# Nanobody design against a DUF4375 domain-containing protein

The starting design was a 126-residue nanobody (VHH) that sat with all three CDR loops against a largely helical face of its target, a DUF4375 domain-containing protein. All structures and binding effects here were computed with a model, and none was measured. Residues are numbered sequentially along each chain, without an antibody numbering scheme.

Target sequence: MITINMLTQNQKLSDFEDVIAFFDKIYKCIPCESELSTKLDRNAFYAFVVIHTISHWQSDGWCNLLWNYATAKYVVPAMKAVNLPQIADAFEQVEQTYPFSYSECENEKELCSLGNFIENPRQKRKYISSERLLSMSDEQRQTYSKNFLAKLQILDELVTPLWDYQAPEQEIWQPVIDFINQHIEKQSI

Starting nanobody: QVQLVESGGGLVQAGGSLRLSCAVSGRAFSLNATGWFRQAPGKEREFVATISGSGSITLYADSVKGRFTISRDTAKNMVFLQMNSLKIEDTALYYCAVFRRFPRDDPGLEAAVRYWGQGTQVTVSS

In silico complex, binder last:
């Protein structure tokens, strides 16, 4: 298993450039995202998920991130681990609007199907491959979508002042820097 | 340190085409929104186009809509600008830019740019 100590060579991170170097080194060691949760130790993986979530939100917003089969189900525990419980709670409120949990998704195709189902209730049903989603009425789908979009707006409003370009860059990344640094093993005296 | 290397600039006749390329070092930055600005002599640098990290969202300046297409190749860590139907007023130094955040509300906001390339010259002759 690849650890924070291996990735950092026992040197503390100071700033965003160090965060990017840490993140980039993970991809060099483990280029396939589906393998990250099993090949990284838990703390390194949670740090990865937090960095990935912030970066992806900054670039693409929520939608691609929410339906990423490798990472989406770990966002809540990862945000809690880095001491961002308000973000974890808001993200969990979004999850609770789904007709089934991330853990109940059998594969990536079903998770993508959930996204197609819930993001836009007028999207054609041919983009939905899950039988349990197809069995729902248009009225049920509209209710799920309305609740989802309402909770997503709350989450987006919460993170925008924290992660947008106007926020000081050091403040954006400091929680994950602190988490990584806390897990660097110190030499015995 | 992240490096942006532009290529593909040159001299072209009006109505012609060019394809600009930007190689971005490091795989972490393949998740970032990337785009193009340009600066004509004696003018302020202006926004041209941007593409999100996933490639699913693009924005264009009004002056280039329908003529320019931005795209990316995530495997090669590259961003491209296909410039068709070039006009004399497209003559400029073209800069690759990596953004802190996709600039949906103010695409010309240079404060949202994290890294700049050195630029590649495009010259359109009549």

CDR1 lay along the helix bearing target Ile20, Phe23, Asp24 and Tyr27 and reached across to target Ser59. CDR2 made hydrogen bonds to target Ser59, Asp60 and Asn64. In CDR3, Arg100 and Arg114 formed salt bridges with target Glu169, Arg101 paired with target Asp164, and Leu109 and Ala112 rested on target Tyr165.

Each step was made on, and compared with, the best design so far, called the parent sequence.

## 1. Phe102→Trp

Binder Phe102, in CDR3, rested its ring on target Ser59 and shared a main-chain hydrogen bond with target Gln58. With tryptophan there, computed binding went down, and the parent sequence was kept.

The bond to Gln58 survived, but the Ser59 contact did not. Binder Arg101 gained hydrogen bonds to the target backbone at Asp164, Tyr165 and Ala167, while binder Ala28 left target Phe23 and binder Arg100 left Tyr165. The larger ring may have fitted only by shifting its neighbors.

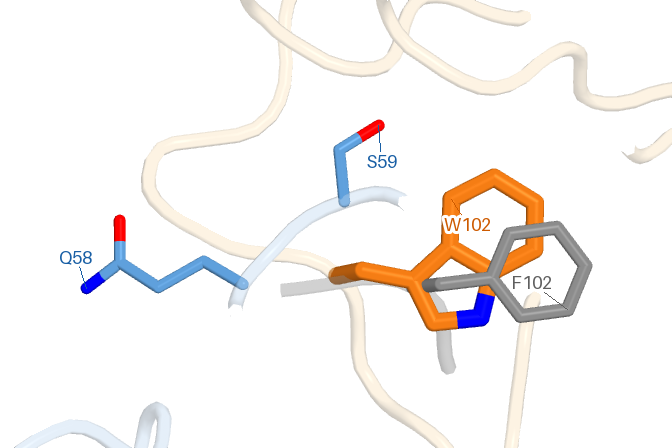
Phe102→Trp beside target Gln58 and Ser59, with the old side chain in gray, the new one in orange and target residues in blue. Only one of the repeated predictions is pictured each time, with dashes for its possible hydrogen bonds; only those that persist from model to model count as bonds in the text.

## 2. Ala33→Val

Binder Ala33, in CDR1, hydrogen-bonded to target Ser59 through its backbone. Valine left computed binding about level, and the mutation was not adopted.

Val33 leaned on Ser59 in place of that bond. Binder Phe29 picked up target Phe23 and Ser55, and binder Leu31 reached target His56. However, Leu31 and binder Ala28 both left Phe23, and Ala28 lost its bond to target Asp24. The gains and losses apparently cancelled.

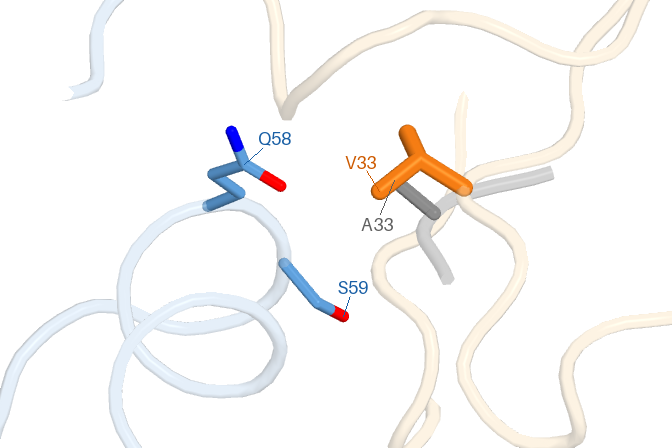
Ala33→Val with target Gln58 and Ser59.

## 3. Phe102→Gln

This step replaced binder Phe102, which touched target Ser59 and bonded to the backbone of target Gln58, with a polar residue. Computed binding went down, so phenylalanine stayed.

Gln102 held the backbone bond but lost the Ser59 contact. Its amide found no partner on the target, and a polar side chain may be a poor substitute for a nonpolar one here.

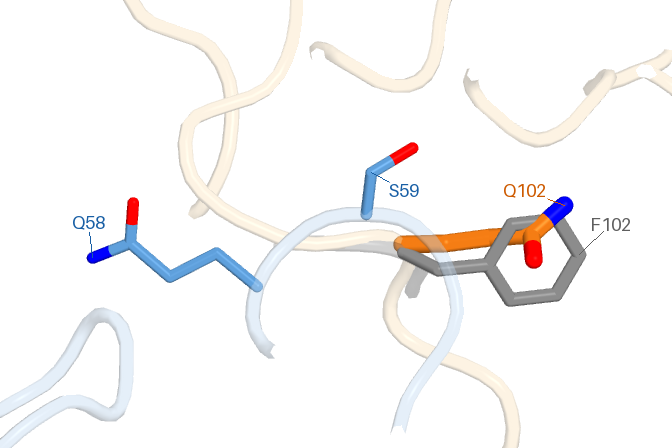
Phe102→Gln next to target Gln58 and Ser59.

## 4. Ser52→Asp

The hydroxyl of binder Ser52, in CDR2, made a hydrogen bond to target Asp60. Aspartate sent computed binding sharply down and was discarded.

The nanobody could no longer be placed reliably on the target. The likely cause was that a hydrogen-bond donor had become a carboxylate, facing another negative charge at close range.

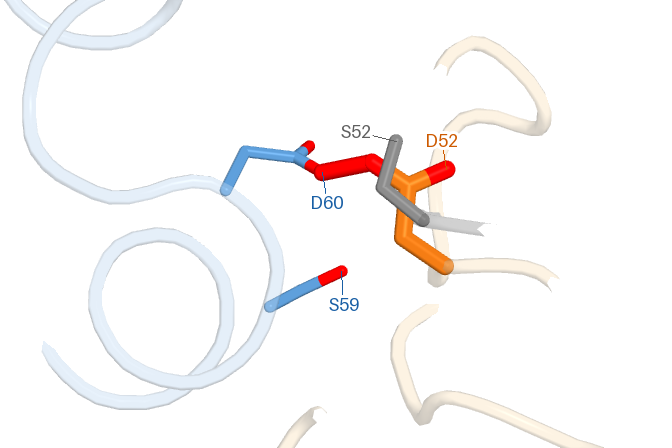
Ser52→Asp with target Ser59 and Asp60.

## 5. Tyr115→Phe

Binder Tyr115, at the end of CDR3, hydrogen-bonded to target Glu17. When it became phenylalanine, computed binding went down, and the parent sequence stood.

Phe115 made no consistent contact with the target, and the nanobody shifted position. Since the two residues differ only by a hydroxyl, the bond to Glu17 probably helped to hold the nanobody in register.

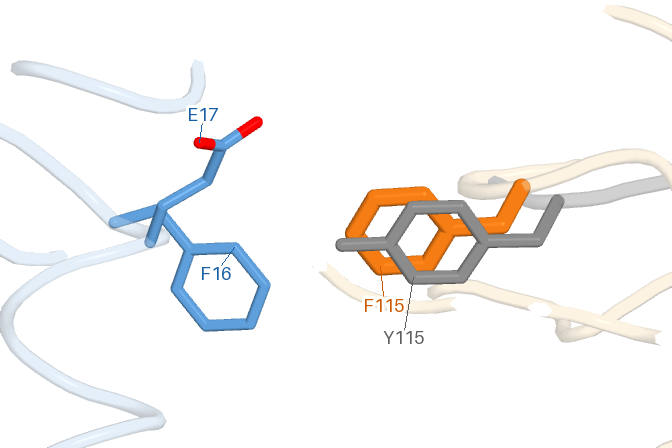
Tyr115→Phe near target Phe16 and Glu17.

## 6. Ser54→Asp

Binder Ser54, in CDR2, bonded to target Asp60 through both backbone and side chain, and also to target Asn64. Computed binding went down steeply with aspartate, which was not carried forward.

No dependable arrangement of the complex emerged. As at position 52, the mutation probably removed a donor that Asp60 relied on and added a charge that repelled it.

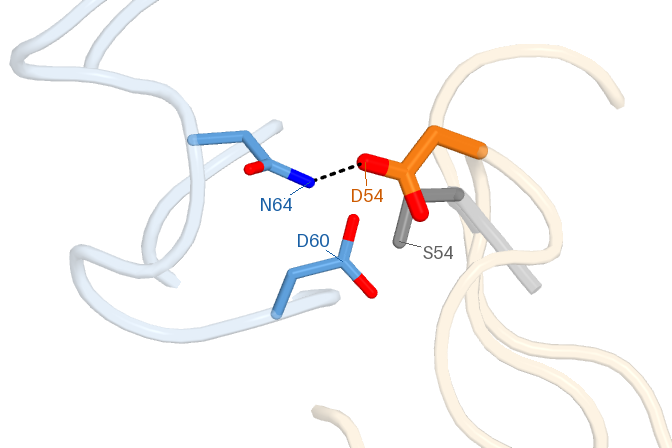
Ser54→Asp with target Asp60 and Asn64.

## 7. Arg114→Leu

Binder Arg114, in CDR3, lay against target Phe16 and formed a salt bridge with target Glu169. Leucine brought computed binding far down, and arginine was retained.

The position of the nanobody became uncertain, so no new contacts could be read. Leucine offers a nonpolar surface but lacks arginine's reach and charge, which suggests that the link to Glu169 was an important anchor.

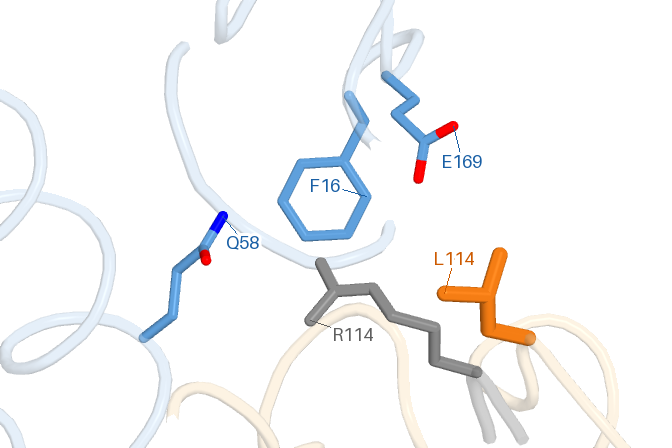
Arg114→Leu among target Phe16, Gln58 and Glu169.

## 8. Phe29→Met

The ring of binder Phe29, in CDR1, sat against target Ile20. With methionine, computed binding went up by a large margin, and this design became the parent sequence.

Met29 still touched Ile20, and binder Leu31 gained a contact with target Tyr27. Methionine is hydrophobic but slimmer and more flexible than phenylalanine, so it may have let CDR1 settle more comfortably along the helix. The modest change in contacts did not fully explain the size of the gain.

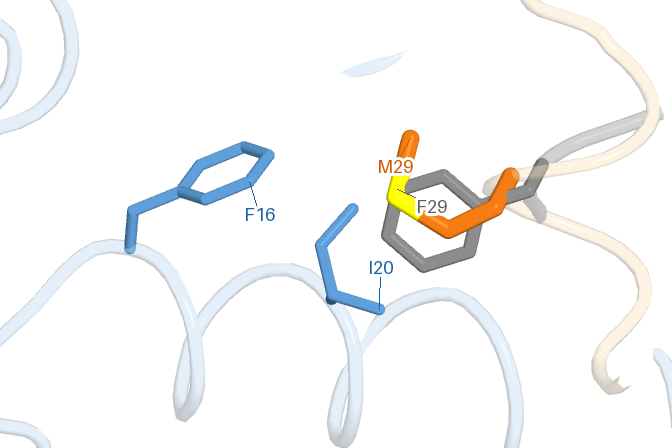
Phe29→Met beside target Phe16 and Ile20.

## 9. Gly55→Asp

Binder Gly55, in CDR2, only grazed target Asp60. Placing aspartate there took computed binding down, and the Met29 parent sequence was kept.

Asp55 had no lasting contact with the target. Binder Ala33 lost its backbone bond to target Ser59, and binder Ile57 came away from Asp60. Charge repulsion could have been responsible, as could the loss of glycine's backbone freedom in the loop.

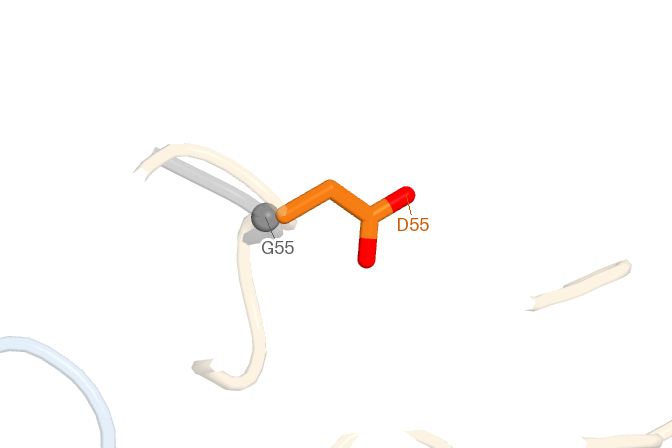
Gly55→Asp, with no target residue close enough to be drawn.

## 10. Ala33→Val

Binder Ala33, with its backbone bond to target Ser59, was again changed to valine, this time alongside Met29. Computed binding went down, and alanine remained.

Val33 once more traded the bond for a side-chain contact with Ser59. Binder Leu31 lost its own bond to Ser59 and its contact with target Tyr27, and binder Arg27 lost its backbone bond to target Asp24. Unlike in step 2, nothing was gained elsewhere. A mutation tolerated in one background thus proved costly in another, perhaps because the branched side chain unsettled the fit that Met29 had allowed.

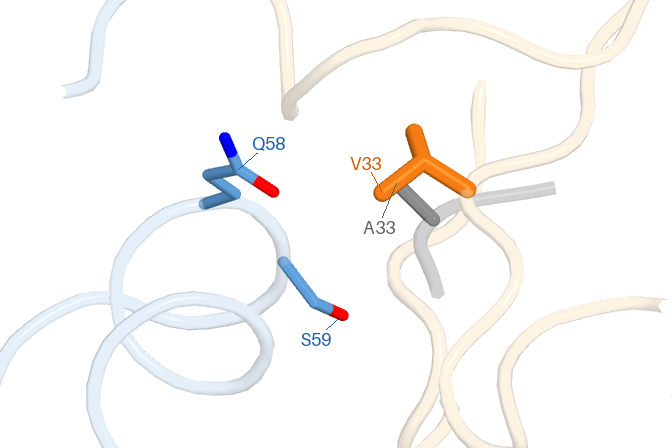
Ala33→Val in the Met29 background, with target Gln58 and Ser59.

## 11. Gly53→Ala

In the parent sequence, binder Gly53 of CDR2 made a backbone hydrogen bond to target Ser59. Adding a methyl group drove computed binding a long way down, and the mutation was dropped.

Ala53 bonded to both Ser59 and target Asp60, but CDR1 rearranged. Binder Ser30 reached target His56 and binder Leu31 reached target Ser55, while binder Ala28, Met29 and Leu31 lost target Phe23, Ile20 and Tyr27, respectively. Even a small side chain here seemed to pull CDR1 from its hydrophobic seat.

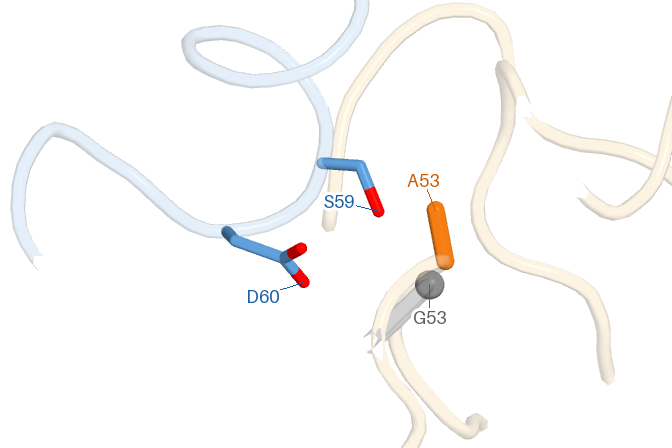
Gly53→Ala with target Ser59 and Asp60.

## 12. Gly53→His

Binder Gly53, whose backbone bonded to target Ser59, was next replaced with histidine. Computed binding went down heavily, leaving the parent sequence unchanged.

His53 kept that bond, touched Ser59 and target His56, and hydrogen-bonded to His56 and target Asp60. Binder Arg27 gained contact with target Asp24, and binder Leu31 with target Ile20 and Ser55. Yet the same CDR1 contacts disappeared as with alanine. A shared result from such different side chains suggested that the position needed glycine's small size or backbone geometry, whatever local contacts a replacement offered.

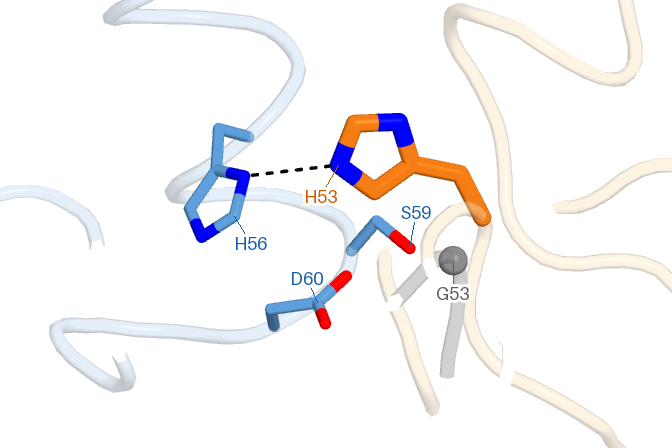
Gly53→His among target His56, Ser59 and Asp60.

## 13. Ile57→Arg

Binder Ile57, in CDR2, rested against target Asp60. Computed binding was essentially unchanged by arginine, and isoleucine was kept.

Arg57 lay against Asp60 in turn but formed no salt bridge. An opposite charge near an acid evidently did not guarantee a gain, possibly because the charged tip could not adopt a useful geometry.

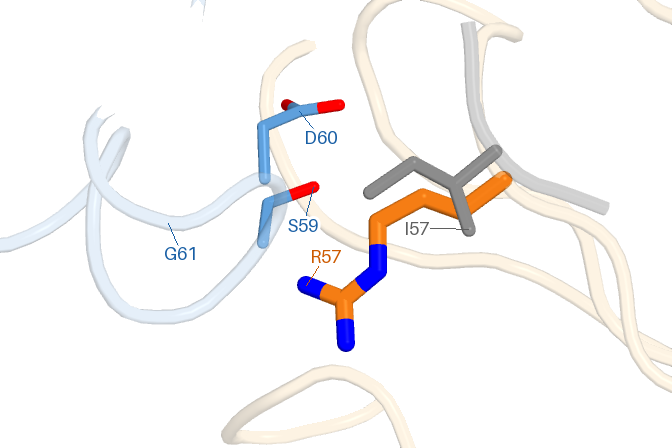
Ile57→Arg near target Ser59, Asp60 and Gly61.

## 14. Ala33→Leu

Leucine was introduced at binder Ala33, the CDR1 residue whose backbone bonded to target Ser59. Computed binding went down markedly, and the parent sequence stayed.

Like valine, Leu33 touched Ser59 without making the bond. Binder Arg27 moved from target Asp24 and Tyr27 to target Ile20 and a salt bridge with target Glu17, and binder Ala28 left target Phe23. In the Met29 background the penalty grew with side-chain size, consistent with little spare room beside Ser59.

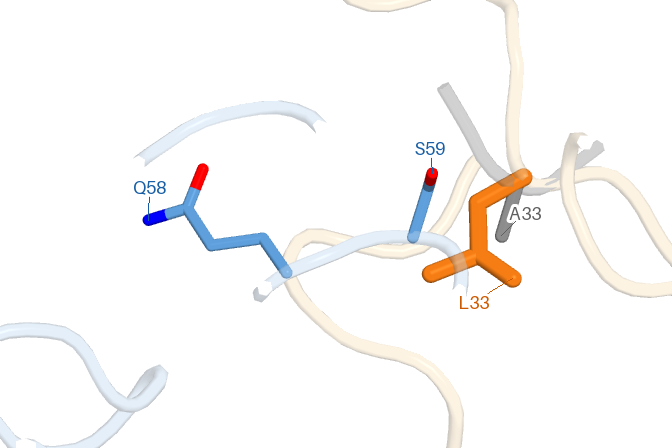
Ala33→Leu with target Gln58 and Ser59.

## 15. Phe102→Met

Binder Phe102 still touched target Ser59 and shared a backbone bond with target Gln58. Methionine held computed binding roughly steady and was not adopted.

Met102 preserved the bond but not the Ser59 contact, and binder Ile57 lost touch with target Asp60. Tryptophan and glutamine had also given up Ser59, so that loss alone could not explain their results. A nonpolar side chain of moderate size may have been what mattered, although those earlier variants had a different parent sequence.

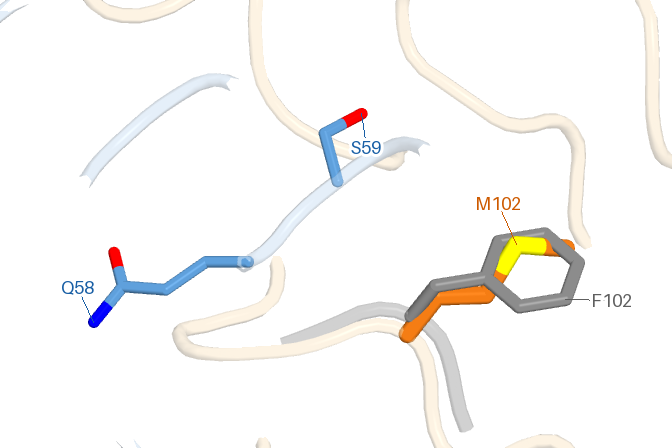
Phe102→Met beside target Gln58 and Ser59.

## 16. Arg100→Asn

Binder Arg100, in CDR3, formed a salt bridge with target Glu169, lay against Glu169 and target Tyr165, and hydrogen-bonded to the target backbone at Tyr165 and Ala167. With asparagine, computed binding went far down, and the mutation was set aside.

The complex no longer had a trustworthy predicted orientation. Short, neutral asparagine presumably could not serve both the acid and the loop backbone as arginine's long, charged side chain had.

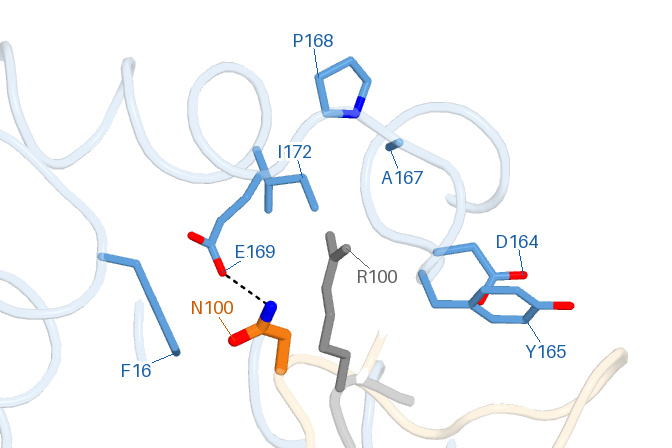
Arg100→Asn with target Phe16, Asp164, Tyr165, Ala167, Pro168, Glu169 and Ile172.

## 17. Asn32→Phe

Binder Asn32, in CDR1, made only glancing contact with target Ser55 and Ser59. Computed binding went up with phenylalanine, and the mutation joined Met29 in the parent sequence.

Phe32 nestled against target Phe16, Ile20, Ser55 and Gln58. The ring probably filled an underused, partly hydrophobic space between the helices, while the neighboring backbone bonds from binder Leu31 and Ala33 to Ser59 remained.

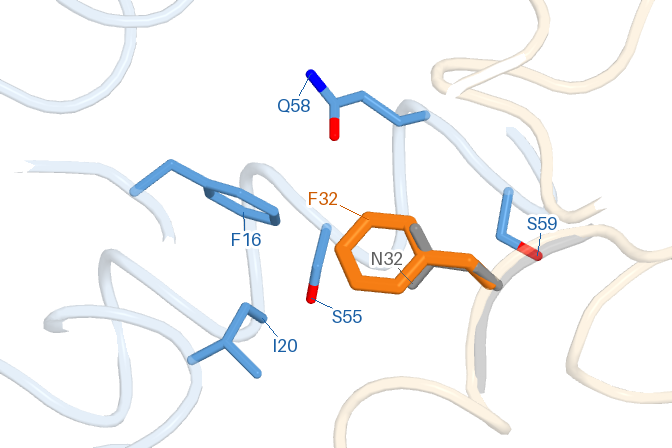
Asn32→Phe among target Phe16, Ile20, Ser55, Gln58 and Ser59.

## The best design

The best design carried Phe29→Met + Asn32→Phe. Its computed binding was far above that of the starting nanobody, and its interface was predicted with confidence.

Final nanobody: QVQLVESGGGLVQAGGSLRLSCAVSGRAMSLFATGWFRQAPGKEREFVATISGSGSITLYADSVKGRFTISRDTAKNMVFLQMNSLKIEDTALYYCAVFRRFPRDDPGLEAAVRYWGQGTQVTVSS

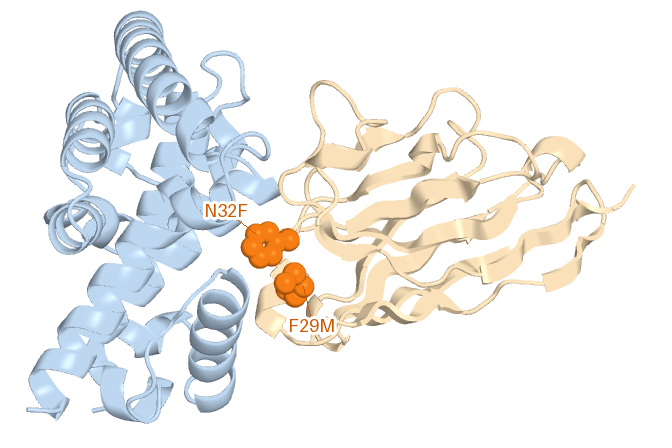
The whole final complex, with the target in pale blue, the binder in pale orange and the side chains that differ from the start as orange spheres.

## What this target wants from a binder

The predictions favored hydrophobic CDR1 side chains over target Phe16, Ile20, Phe23 and Tyr27, with flexible methionine at binder position 29 and an aromatic ring at 32, alongside the existing Leu31. Near target Ser59 they favored small residues, alanine at binder position 33 and glycine at 53. Larger side chains there disturbed CDR1, and the new contacts they made never raised computed binding.

Around target Asp60, the predictions favored the hydroxyls of binder Ser52 and Ser54 and argued against aspartate at 52, 54 or 55. Binder position 57 tolerated either isoleucine or arginine.

In CDR3, they favored keeping Arg100 and Arg114 against target Glu169 and the hydroxyl of Tyr115 against target Glu17. Binder Arg101 paired with target Asp164 in both the starting and final designs but was never varied. At binder position 102, phenylalanine or methionine suited the predicted interface, while bulky tryptophan and polar glutamine were residues to avoid.